The target is a bacterial CHRD domain-containing protein.

Target sequence: MTVSLGQQNGSGESGSATLTKVGDRTKVVINLQSSSATAISQPAHIHKGSCAKLDPTPQYALTNVRVGKSTTTVNVKLDDLRKGSYAINVHKSMADLKTYVACGDIGSAKPSPSGGSGGYKY

Starting antibody Fv, numbered sequentially along each chain: VH: EVKLVESGGGLGQPGGSLRLSCATSGFTLKDSMMNWARQPPGKALEWLGFITYPAFGETTEYSASVKGRFTISRDNSQGILYLQMNTLRAEDSATYYCARREDGIGFYWGQGTSVTVSS VL: DVLMTQTPLSLPVSLGDQASISCRFSQSLLYSDGGAFLEWYLQKSGQSPKLLIYKVSNRFSGVPDRFSGSGSGTDFTLKISRVEAEDLGVYYCFQALQIPYTFGGGTKLEIK

Modelled complex:
Amino acid sequence: MTVSLGQQNGSGESGSATLTKVGDRTKVVINLQSSSATAISQPAHIHKGSCAKLDPTPQYALTNVRVGKSTTTVNVKLDDLRKGSYAINVHKSMADLKTYVACGDIGSAKPSPSGGSGGYKY
Amino acid sequence: EVKLVESGGGLGQPGGSLRLSCATSGFTLKDSMMNWARQPPGKALEWLGFITYPAFGETTEYSASVKGRFTISRDNSQGILYLQMNTLRAEDSATYYCARREDGIGFYWGQGTSVTVSS
Amino acid sequence: DVLMTQTPLSLPVSLGDQASISCRFSQSLLYSDGGAFLEWYLQKSGQSPKLLIYKVSNRFSGVPDRFSGSGSGTDFTLKISRVEAEDLGVYYCFQALQIPYTFGGGTKLEIK
Repeated sequence: MTVSLGQQNGSGESGSATLTKVGDRTKVVINLQSSSATAISQPAHIHKGSCAKLDPTPQYALTNVRVGKSTTTVNVKLDDLRKGSYAINVHKSMADLKTYVACGDIGSAKPSPSGGSGGYKY
Repeated sequence: EVKLVESGGGLGQPGGSLRLSCATSGFTLKDSMMNWARQPPGKALEWLGFITYPAFGETTEYSASVKGRFTISRDNSQGILYLQMNTLRAEDSATYYCARREDGIGFYWGQGTSVTVSS
Repeated sequence: DVLMTQTPLSLPVSLGDQASISCRFSQSLLYSDGGAFLEWYLQKSGQSPKLLIYKVSNRFSGVPDRFSGSGSGTDFTLKISRVEAEDLGVYYCFQALQIPYTFGGGTKLEIK
């Protein structure tokens, strides 16, 4: 399945994530489009909630986004992610974990986007 | 008021070990990114590493100069940050600082503790 | 990796002079929003470092407005418009974009 990643907090970063079933696990491939410097590394996670009401404590770690890409196989079934309320969230930096730059809802809940939706400080 | 107090410095021997402590107050350690840095006498500051907090897995990153020899750890219930320094070298002689990272801003520094490794 | 050069290493001034300190990188440090985690610290003799400027140009609380930070991409500058005695010490730029994080080599601001 493909999850759209919308920018957060005026970041200028957006893209998609592809979620693929791998046995009882899920492969998550993030592709992030931005004009950010190639040297940056951005933390990424699966959180409970939606991008509009995100639980700030991550549930599953993903590899950091480097050169716009992250690839991780997480120990959770894709069907459980789809049935639950989860989002893929990208943080600006290890130096600023509370600033979100991209987020996308997994499953059936639809986000209600407004300018700057989804991100907030811890 | 954020306060960081380093201790455990002193004289070490090459190949030996020391453990530095950083007592914290005025913030919730379990919600904070924590760093160590050092400054050899008369030289520039050097970042040594960080440790994330429990929500982010308490993962660590190190500078190449200390990776494999130094270990950052934390006791969140007591509010203490640690630096375990193994396989000491003369070039590890420095003032050591703990620092709290405020997301998107910068470091709050302790007063430092001095380590001398005689050869 | 990103290489960092801070210049000058020593900056002798008279009180009231303008001072300018440079931090240059081998690669751009910018995010798509135009920001960077580039900071300036002052360390006075016998003291721990103190934050002056964060995110390139933001003065930390209590820092006088004679301090200003600027720059983009690979080149960043700290300016002091009128140097006062309390400004003397060693200045460091710092990047928190790429691990390992790095400090510049320092600039000693001192009286001629």

The structures and binding effects described here, however plausible, were computed and not measured.

With light-chain S32I+Y101V, the antibody was predicted to grip the target far worse. Light-chain Ser32 had lain against target Gly12 and hydrogen-bonded to target Ser35 and Ser36, whereas light-chain Tyr101 had only grazed target Met94 and Ala95. Isoleucine has no hydroxyl to offer that polar loop, a likely cost, although the variant could not be docked reliably and the two mutations were not separated.

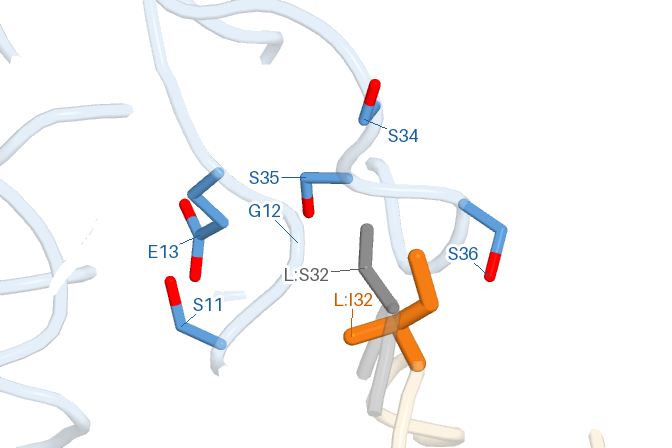
Light-chain S32I beside target Gly12, Ser35 and Ser36, with the old side chain gray, the new one orange and the target's residues blue. In every panel, a dashed line is a polar contact in that particular model; the text follows the consensus of the predictions, so the two can differ.

In the second round, the binder bearing heavy-chain T52P+F56Y and light-chain S32N was expected to engage the target much less tightly than the working design. Heavy-chain Thr52 had only skimmed target Met94, but heavy-chain Phe56 had nestled among target His45, Pro58, His91 and Leu97. An added hydroxyl might crowd that site, proline might distort the loop, and asparagine might overfill serine's place. No dependable model emerged to distinguish these possibilities.

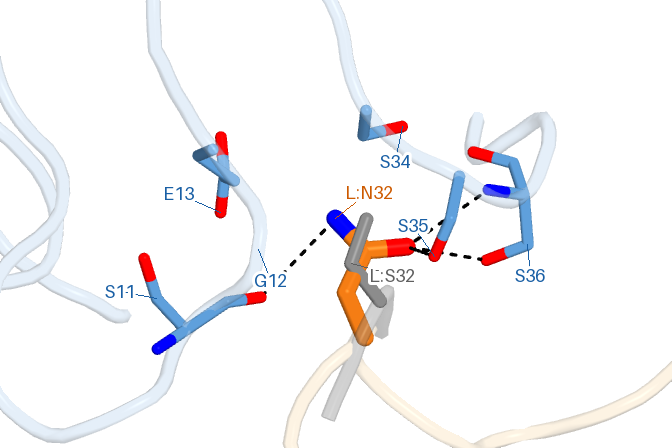
Light-chain S32N near target Gly12, Ser35 and Ser36.

Heavy-chain D103Y + light-chain D33E sharply lowered the predicted affinity. Heavy-chain Asp103 had hydrogen-bonded to the backbone of target Leu97 and Lys98, and light-chain Asp33 had formed a salt bridge with target Lys92. Glutamate preserves charge but extends its reach, and tyrosine is much bulkier, so either could have upset a close fit. The binding geometry remained unresolved.

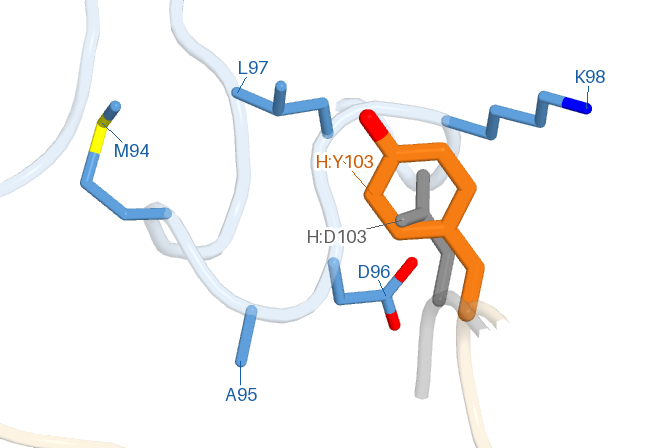
Heavy-chain D103Y alongside target Asp96, Leu97 and Lys98.

With heavy-chain D103S, the modelled grip stayed about the same. Serine retained the bonds to the backbone of target Leu97 and Lys98 and replaced an unfavorable proximity to target Asp96 with a hydrogen bond. Packing was thinner, however, and heavy-chain Met33 lost contact with target Leu97. These effects may have cancelled, and the starting sequence remained the working design.

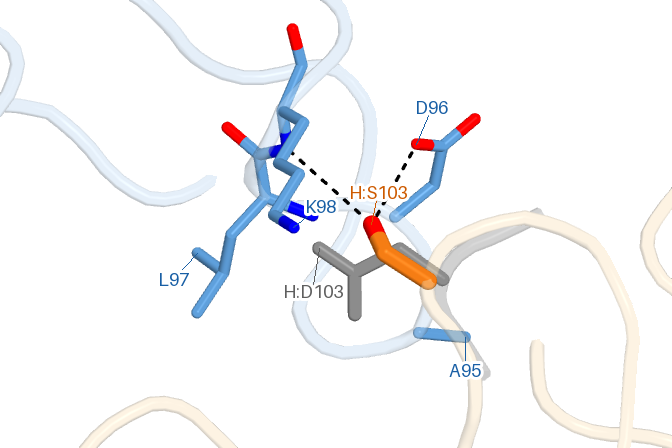
Heavy-chain D103S with target Asp96, Leu97 and Lys98.

The antibody carrying heavy-chain F56H+D103Y+G104R was computed to bind far less tightly than the working design. The mutations made the well-packed ring of heavy-chain Phe56 more polar and enlarged two neighbors in CDR-H3, including Gly104, whose backbone had hydrogen-bonded to that of target Ala95. Without a credible model of the complex, the loss could not be assigned to any one of them.

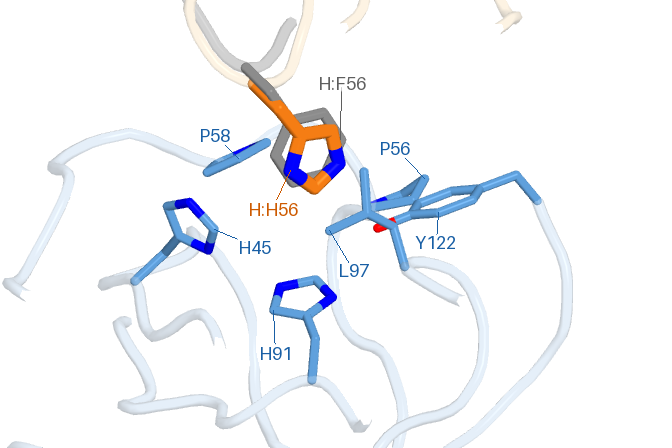
Heavy-chain F56H, laid onto the earlier design's pose, among target His45, Pro58, His91 and Leu97.

Heavy-chain G104D + light-chain L30S+S32D caused a large fall in predicted affinity and left the binding position uncertain. Heavy-chain Gly104 and light-chain Leu30 had made backbone hydrogen bonds to target Ala95 and Ala37, respectively. The new aspartates may have met repulsion, since target Asp96 lay near the heavy-chain site and target Glu13 near the light-chain one.

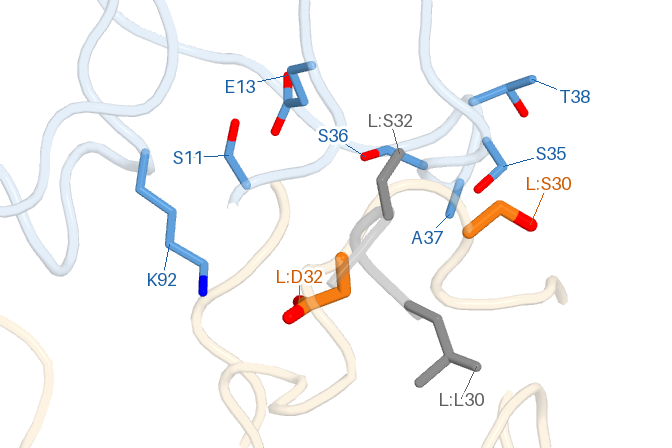
Light-chain S32D and L30S, laid onto the earlier design's pose, near target Glu13, Ser35, Ser36 and Ala37.

With light-chain G35S, the antibody was predicted to grip the target better. Glycine had made no lasting contact, whereas serine hydrogen-bonded to target Lys92, giving a further partner to a lysine already paired with light-chain Asp33. That bond apparently outweighed the closer approach of light-chain Lys55 to the same positive charge. This variant became the working design.

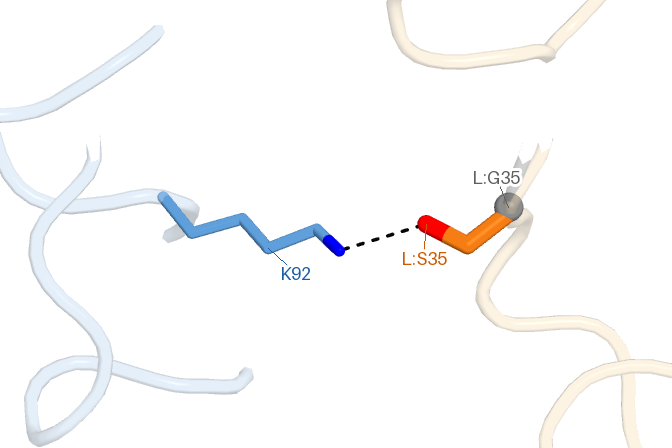
Light-chain G35S next to target Lys92.

The binder bearing heavy-chain D31N+Y53R+G104A was expected to engage the target much less tightly than the working design. Heavy-chain Asp31 had brushed target Lys98, and heavy-chain Tyr53 had rested on target Leu97. Removing an acid and adding a base near a lysine could be unfavorable, as could losing the ring or the flexibility of heavy-chain Gly104. The variant found no convincing placement, so these remained conjectures.

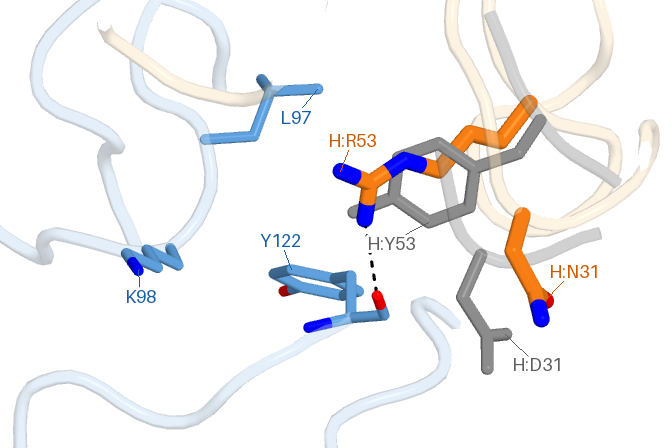
Heavy-chain Y53R and D31N near target Leu97 and Lys98.

Light-chain L30R+Y31F+F37I lowered the computed affinity. Light-chain Phe37 had spread across target Lys92, Ser93, Ala95 and Asp96, but isoleucine reached only Ala95. On the same chain, Arg30 lacked the backbone bond to target Ala37, and Ser32 lost bonds to target Ser36. Light-chain Phe31 gave up tyrosine's hydrogen bond to target Ser93 but stayed well packed, which suggested that the other two mutations were more costly.

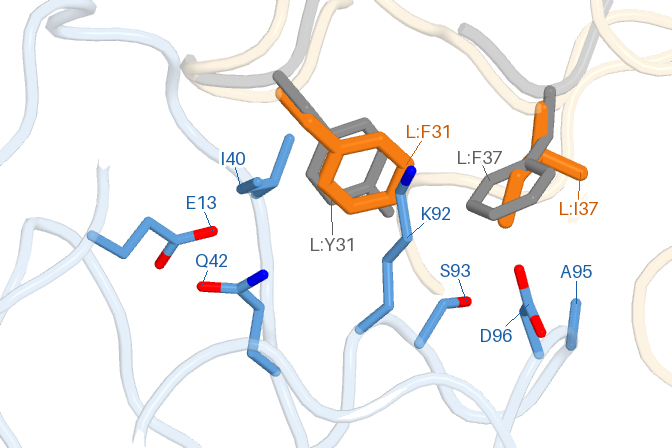
Light-chain Y31F and F37I with target Ile40, Lys92, Ser93, Ala95 and Asp96.

With heavy-chain G104R alone, the predicted grip was far worse. Locally the arginine looked attractive, keeping the backbone bond to target Ala95 while adding a salt bridge to target Asp96 and a hydrogen bond to target Thr99. Elsewhere, heavy-chain Met33 left target Leu97, and light-chain Leu30 and Ser32 lost contacts with target Ala37 and Gly12, respectively. A side chain here may have shifted the whole fit, an inference consistent with the earlier alanine and aspartate variants.

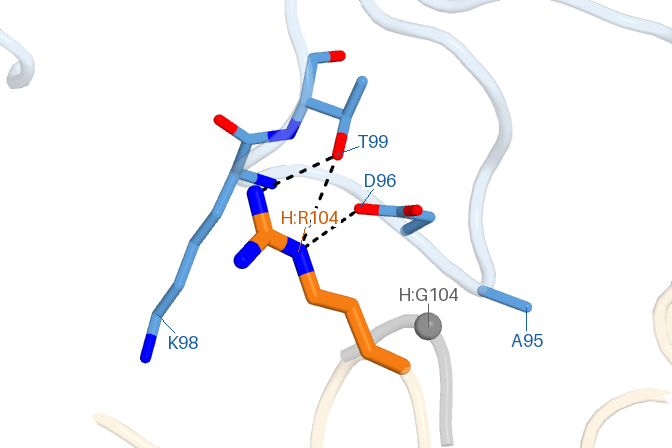
Heavy-chain G104R beside target Ala95, Asp96 and Thr99.

The binder bearing heavy-chain D103S, now in the presence of light-chain Ser35, was modelled as engaging the target less tightly than the working design. Serine made the same bonds as before, and heavy-chain Met33 again lost target Leu97. This time light-chain Phe37 also slipped off target Ala95, though the contacts did not fully explain the different outcome. Relieving the repulsion from target Asp96 had helped in neither setting.

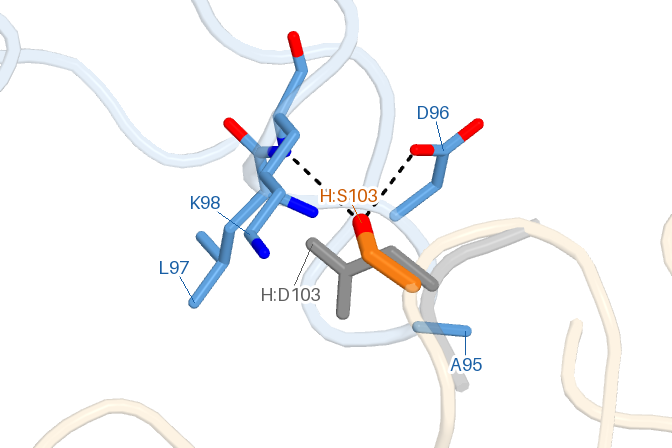
Heavy-chain D103S near target Ala95, Asp96, Leu97 and Lys98.

Heavy-chain D31T+M33T raised the predicted affinity, and both mutations were carried forward. Where heavy-chain Asp31 had only grazed target Lys98, Thr31 hydrogen-bonded to it through its own backbone. Heavy-chain Thr33 made less contact with target Leu97 than methionine had, and light-chain Phe37 lost target Ala95. The smaller residue at heavy-chain position 33 may have let CDR-H1 settle into the new bond, but neither mutation was tested alone.

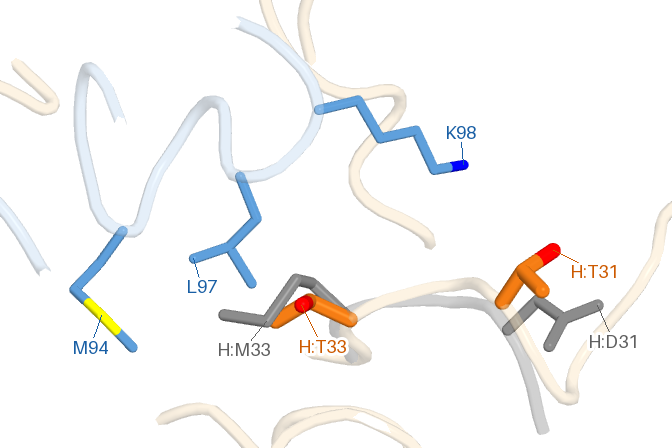
Heavy-chain M33T and D31T with target Met94, Leu97 and Lys98.

With light-chain Y31F+L97T+Q98V, the antibody was expected to grip the target better, and all three entered the working design. Light-chain Val98 packed against target Ala39, which glutamine had scarcely reached, and light-chain Thr97 preserved the contact with target Ile40. Light-chain Phe31 covered target Ile40, Lys92 and Ser93 despite losing a hydrogen bond, while light-chain Phe37 regained target Ala95 and light-chain Lys55 no longer sat near target Lys92. A closer nonpolar fit probably contributed, although Y31F had also appeared in a weaker combination and could not be credited by itself.

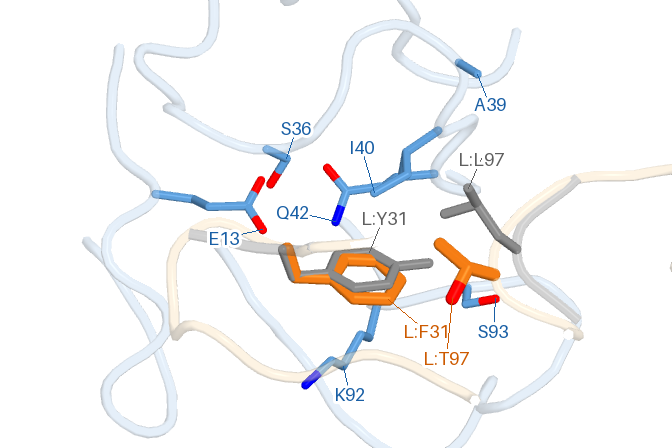
Light-chain Y31F and L97T beside target Ala39, Ile40, Lys92 and Ser93.

The binder bearing heavy-chain F50M+Y53Q and light-chain D33V was predicted to engage the target far less tightly than the working design. Light-chain Val33 lost both the salt bridge to target Lys92 and the contacts with target Ser11. Heavy-chain Met50 still met target Met94, but heavy-chain Gln53 hardly reached target Leu97. Hydrogen bonds to target Ala37, Ala95 and Lys98 also disappeared, suggesting that the disturbance had spread across both chains.

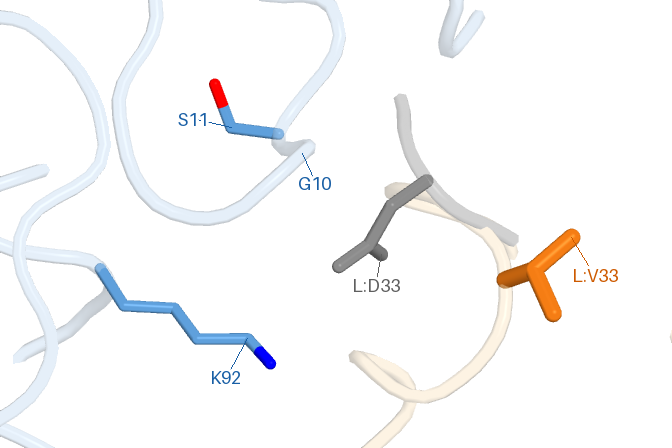
Light-chain D33V near target Ser11 and Lys92.

Heavy-chain A55G + light-chain F31S+D33Y greatly lowered the modelled affinity. The heavy-chain mutation changed little at its marginal contact with target Thr57 and Pro58. Light-chain Ser31, however, could not replace the ring's packing, and light-chain Tyr33 exchanged the salt bridge for a hydrogen bond to target Glu13. Light-chain Ser35 also let go of target Lys92, so the loss of three partners for that lysine was a likely cause.

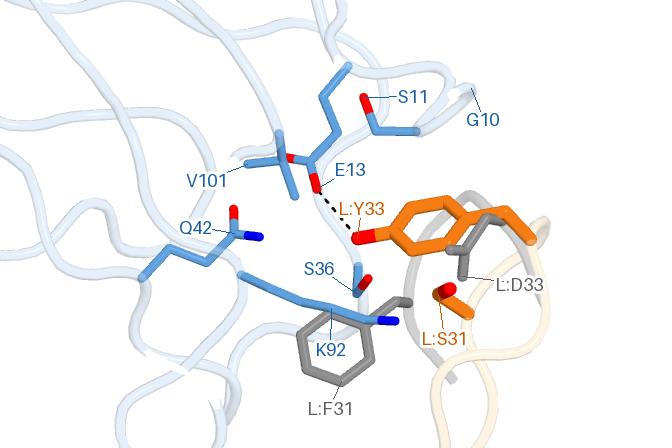
Light-chain D33Y and F31S with target Ser11, Glu13 and Lys92.

With heavy-chain A55F+T59I and light-chain L30F, the computed grip was worse. Heavy-chain Phe55 and Ile59 turned glancing contacts into packing against target Thr57 and Met94, respectively. Light-chain Phe30, like arginine before it, lacked the backbone bond to target Ala37, and light-chain Lys55 again approached target Lys92. The extra nonpolar contact apparently did not repay those costs.

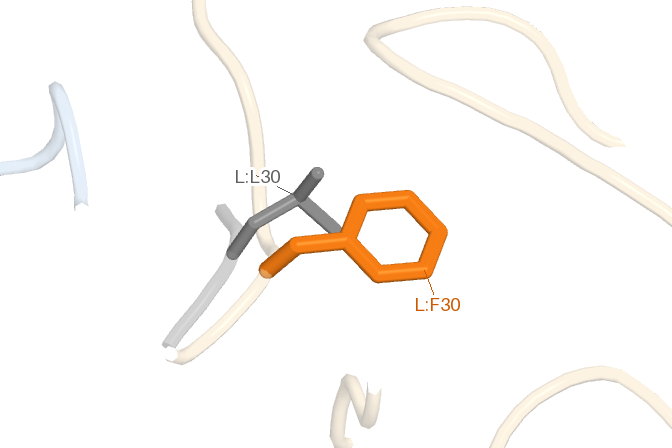
Light-chain L30F, with no target residue close enough to be drawn.

The antibody carrying light-chain F31S+S35N+F37T was expected to bind much less tightly than the working design. Both rings gave way to small polar residues that only skimmed the target, and light-chain Asn35 did not reproduce serine's hydrogen bond to target Lys92. Backbone bonds from heavy-chain Gly104 to target Ala95 and from light-chain Asp33 to target Ser11 vanished too, suggesting that the rings had helped to seat neighboring residues.

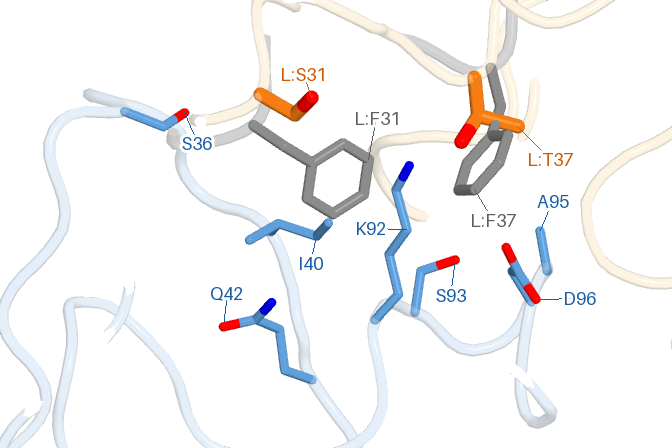
Light-chain F31S and F37T near target Ile40, Lys92, Ser93, Ala95 and Asp96.

The best design overall came from round thirteen and combined heavy-chain D31T+M33T with light-chain Y31F+G35S+L97T+Q98V. Its interface was modelled with confidence, and it was predicted to bind far better than the starting antibody.

Final sequence: VH: EVKLVESGGGLGQPGGSLRLSCATSGFTLKTSTMNWARQPPGKALEWLGFITYPAFGETTEYSASVKGRFTISRDNSQGILYLQMNTLRAEDSATYYCARREDGIGFYWGQGTSVTVSS VL: DVLMTQTPLSLPVSLGDQASISCRFSQSLLFSDGSAFLEWYLQKSGQSPKLLIYKVSNRFSGVPDRFSGSGSGTDFTLKISRVEAEDLGVYYCFQATVIPYTFGGGTKLEIK

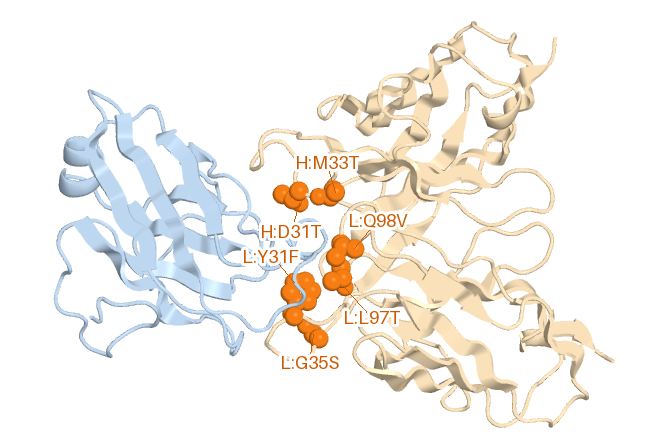
The final complex, with the target pale blue, the binder pale orange and the side chains that differ from the start shown as orange spheres.

The predictions favored a binder built around the target loop from Lys92 to Lys98. Target Lys92 was best served by an aspartate at light-chain position 33, a serine at 35 and aromatic rings at 31 and 37. On the heavy chain, the preferred design kept Phe50 against target Met94, Tyr53 against target Leu97 and Phe56 among target His45, Pro58, His91 and Leu97. Heavy-chain Asp103 and Gly104 held the loop's backbone, and the threonine pair at heavy-chain positions 31 and 33 brought a bond to target Lys98. Beyond this loop, the models favored the small hydroxyl of light-chain Ser32 against target Ser35 and Ser36, light-chain Leu30 with its backbone bond to target Ala37, and compact, branched residues at light-chain positions 97 and 98 against target Ile40 and Ala39.

The clearest thing to avoid was a bulky replacement for heavy-chain Gly104, even one offering a salt bridge. Combinations that replaced light-chain Leu30, Ser32 or Asp33, or removed the rings at light-chain positions 31 and 37, also consistently weakened predicted binding, although those mutations were never isolated. The predictions favored modest side chains that added a contact while leaving the core aromatic packing and backbone hydrogen bonds in place.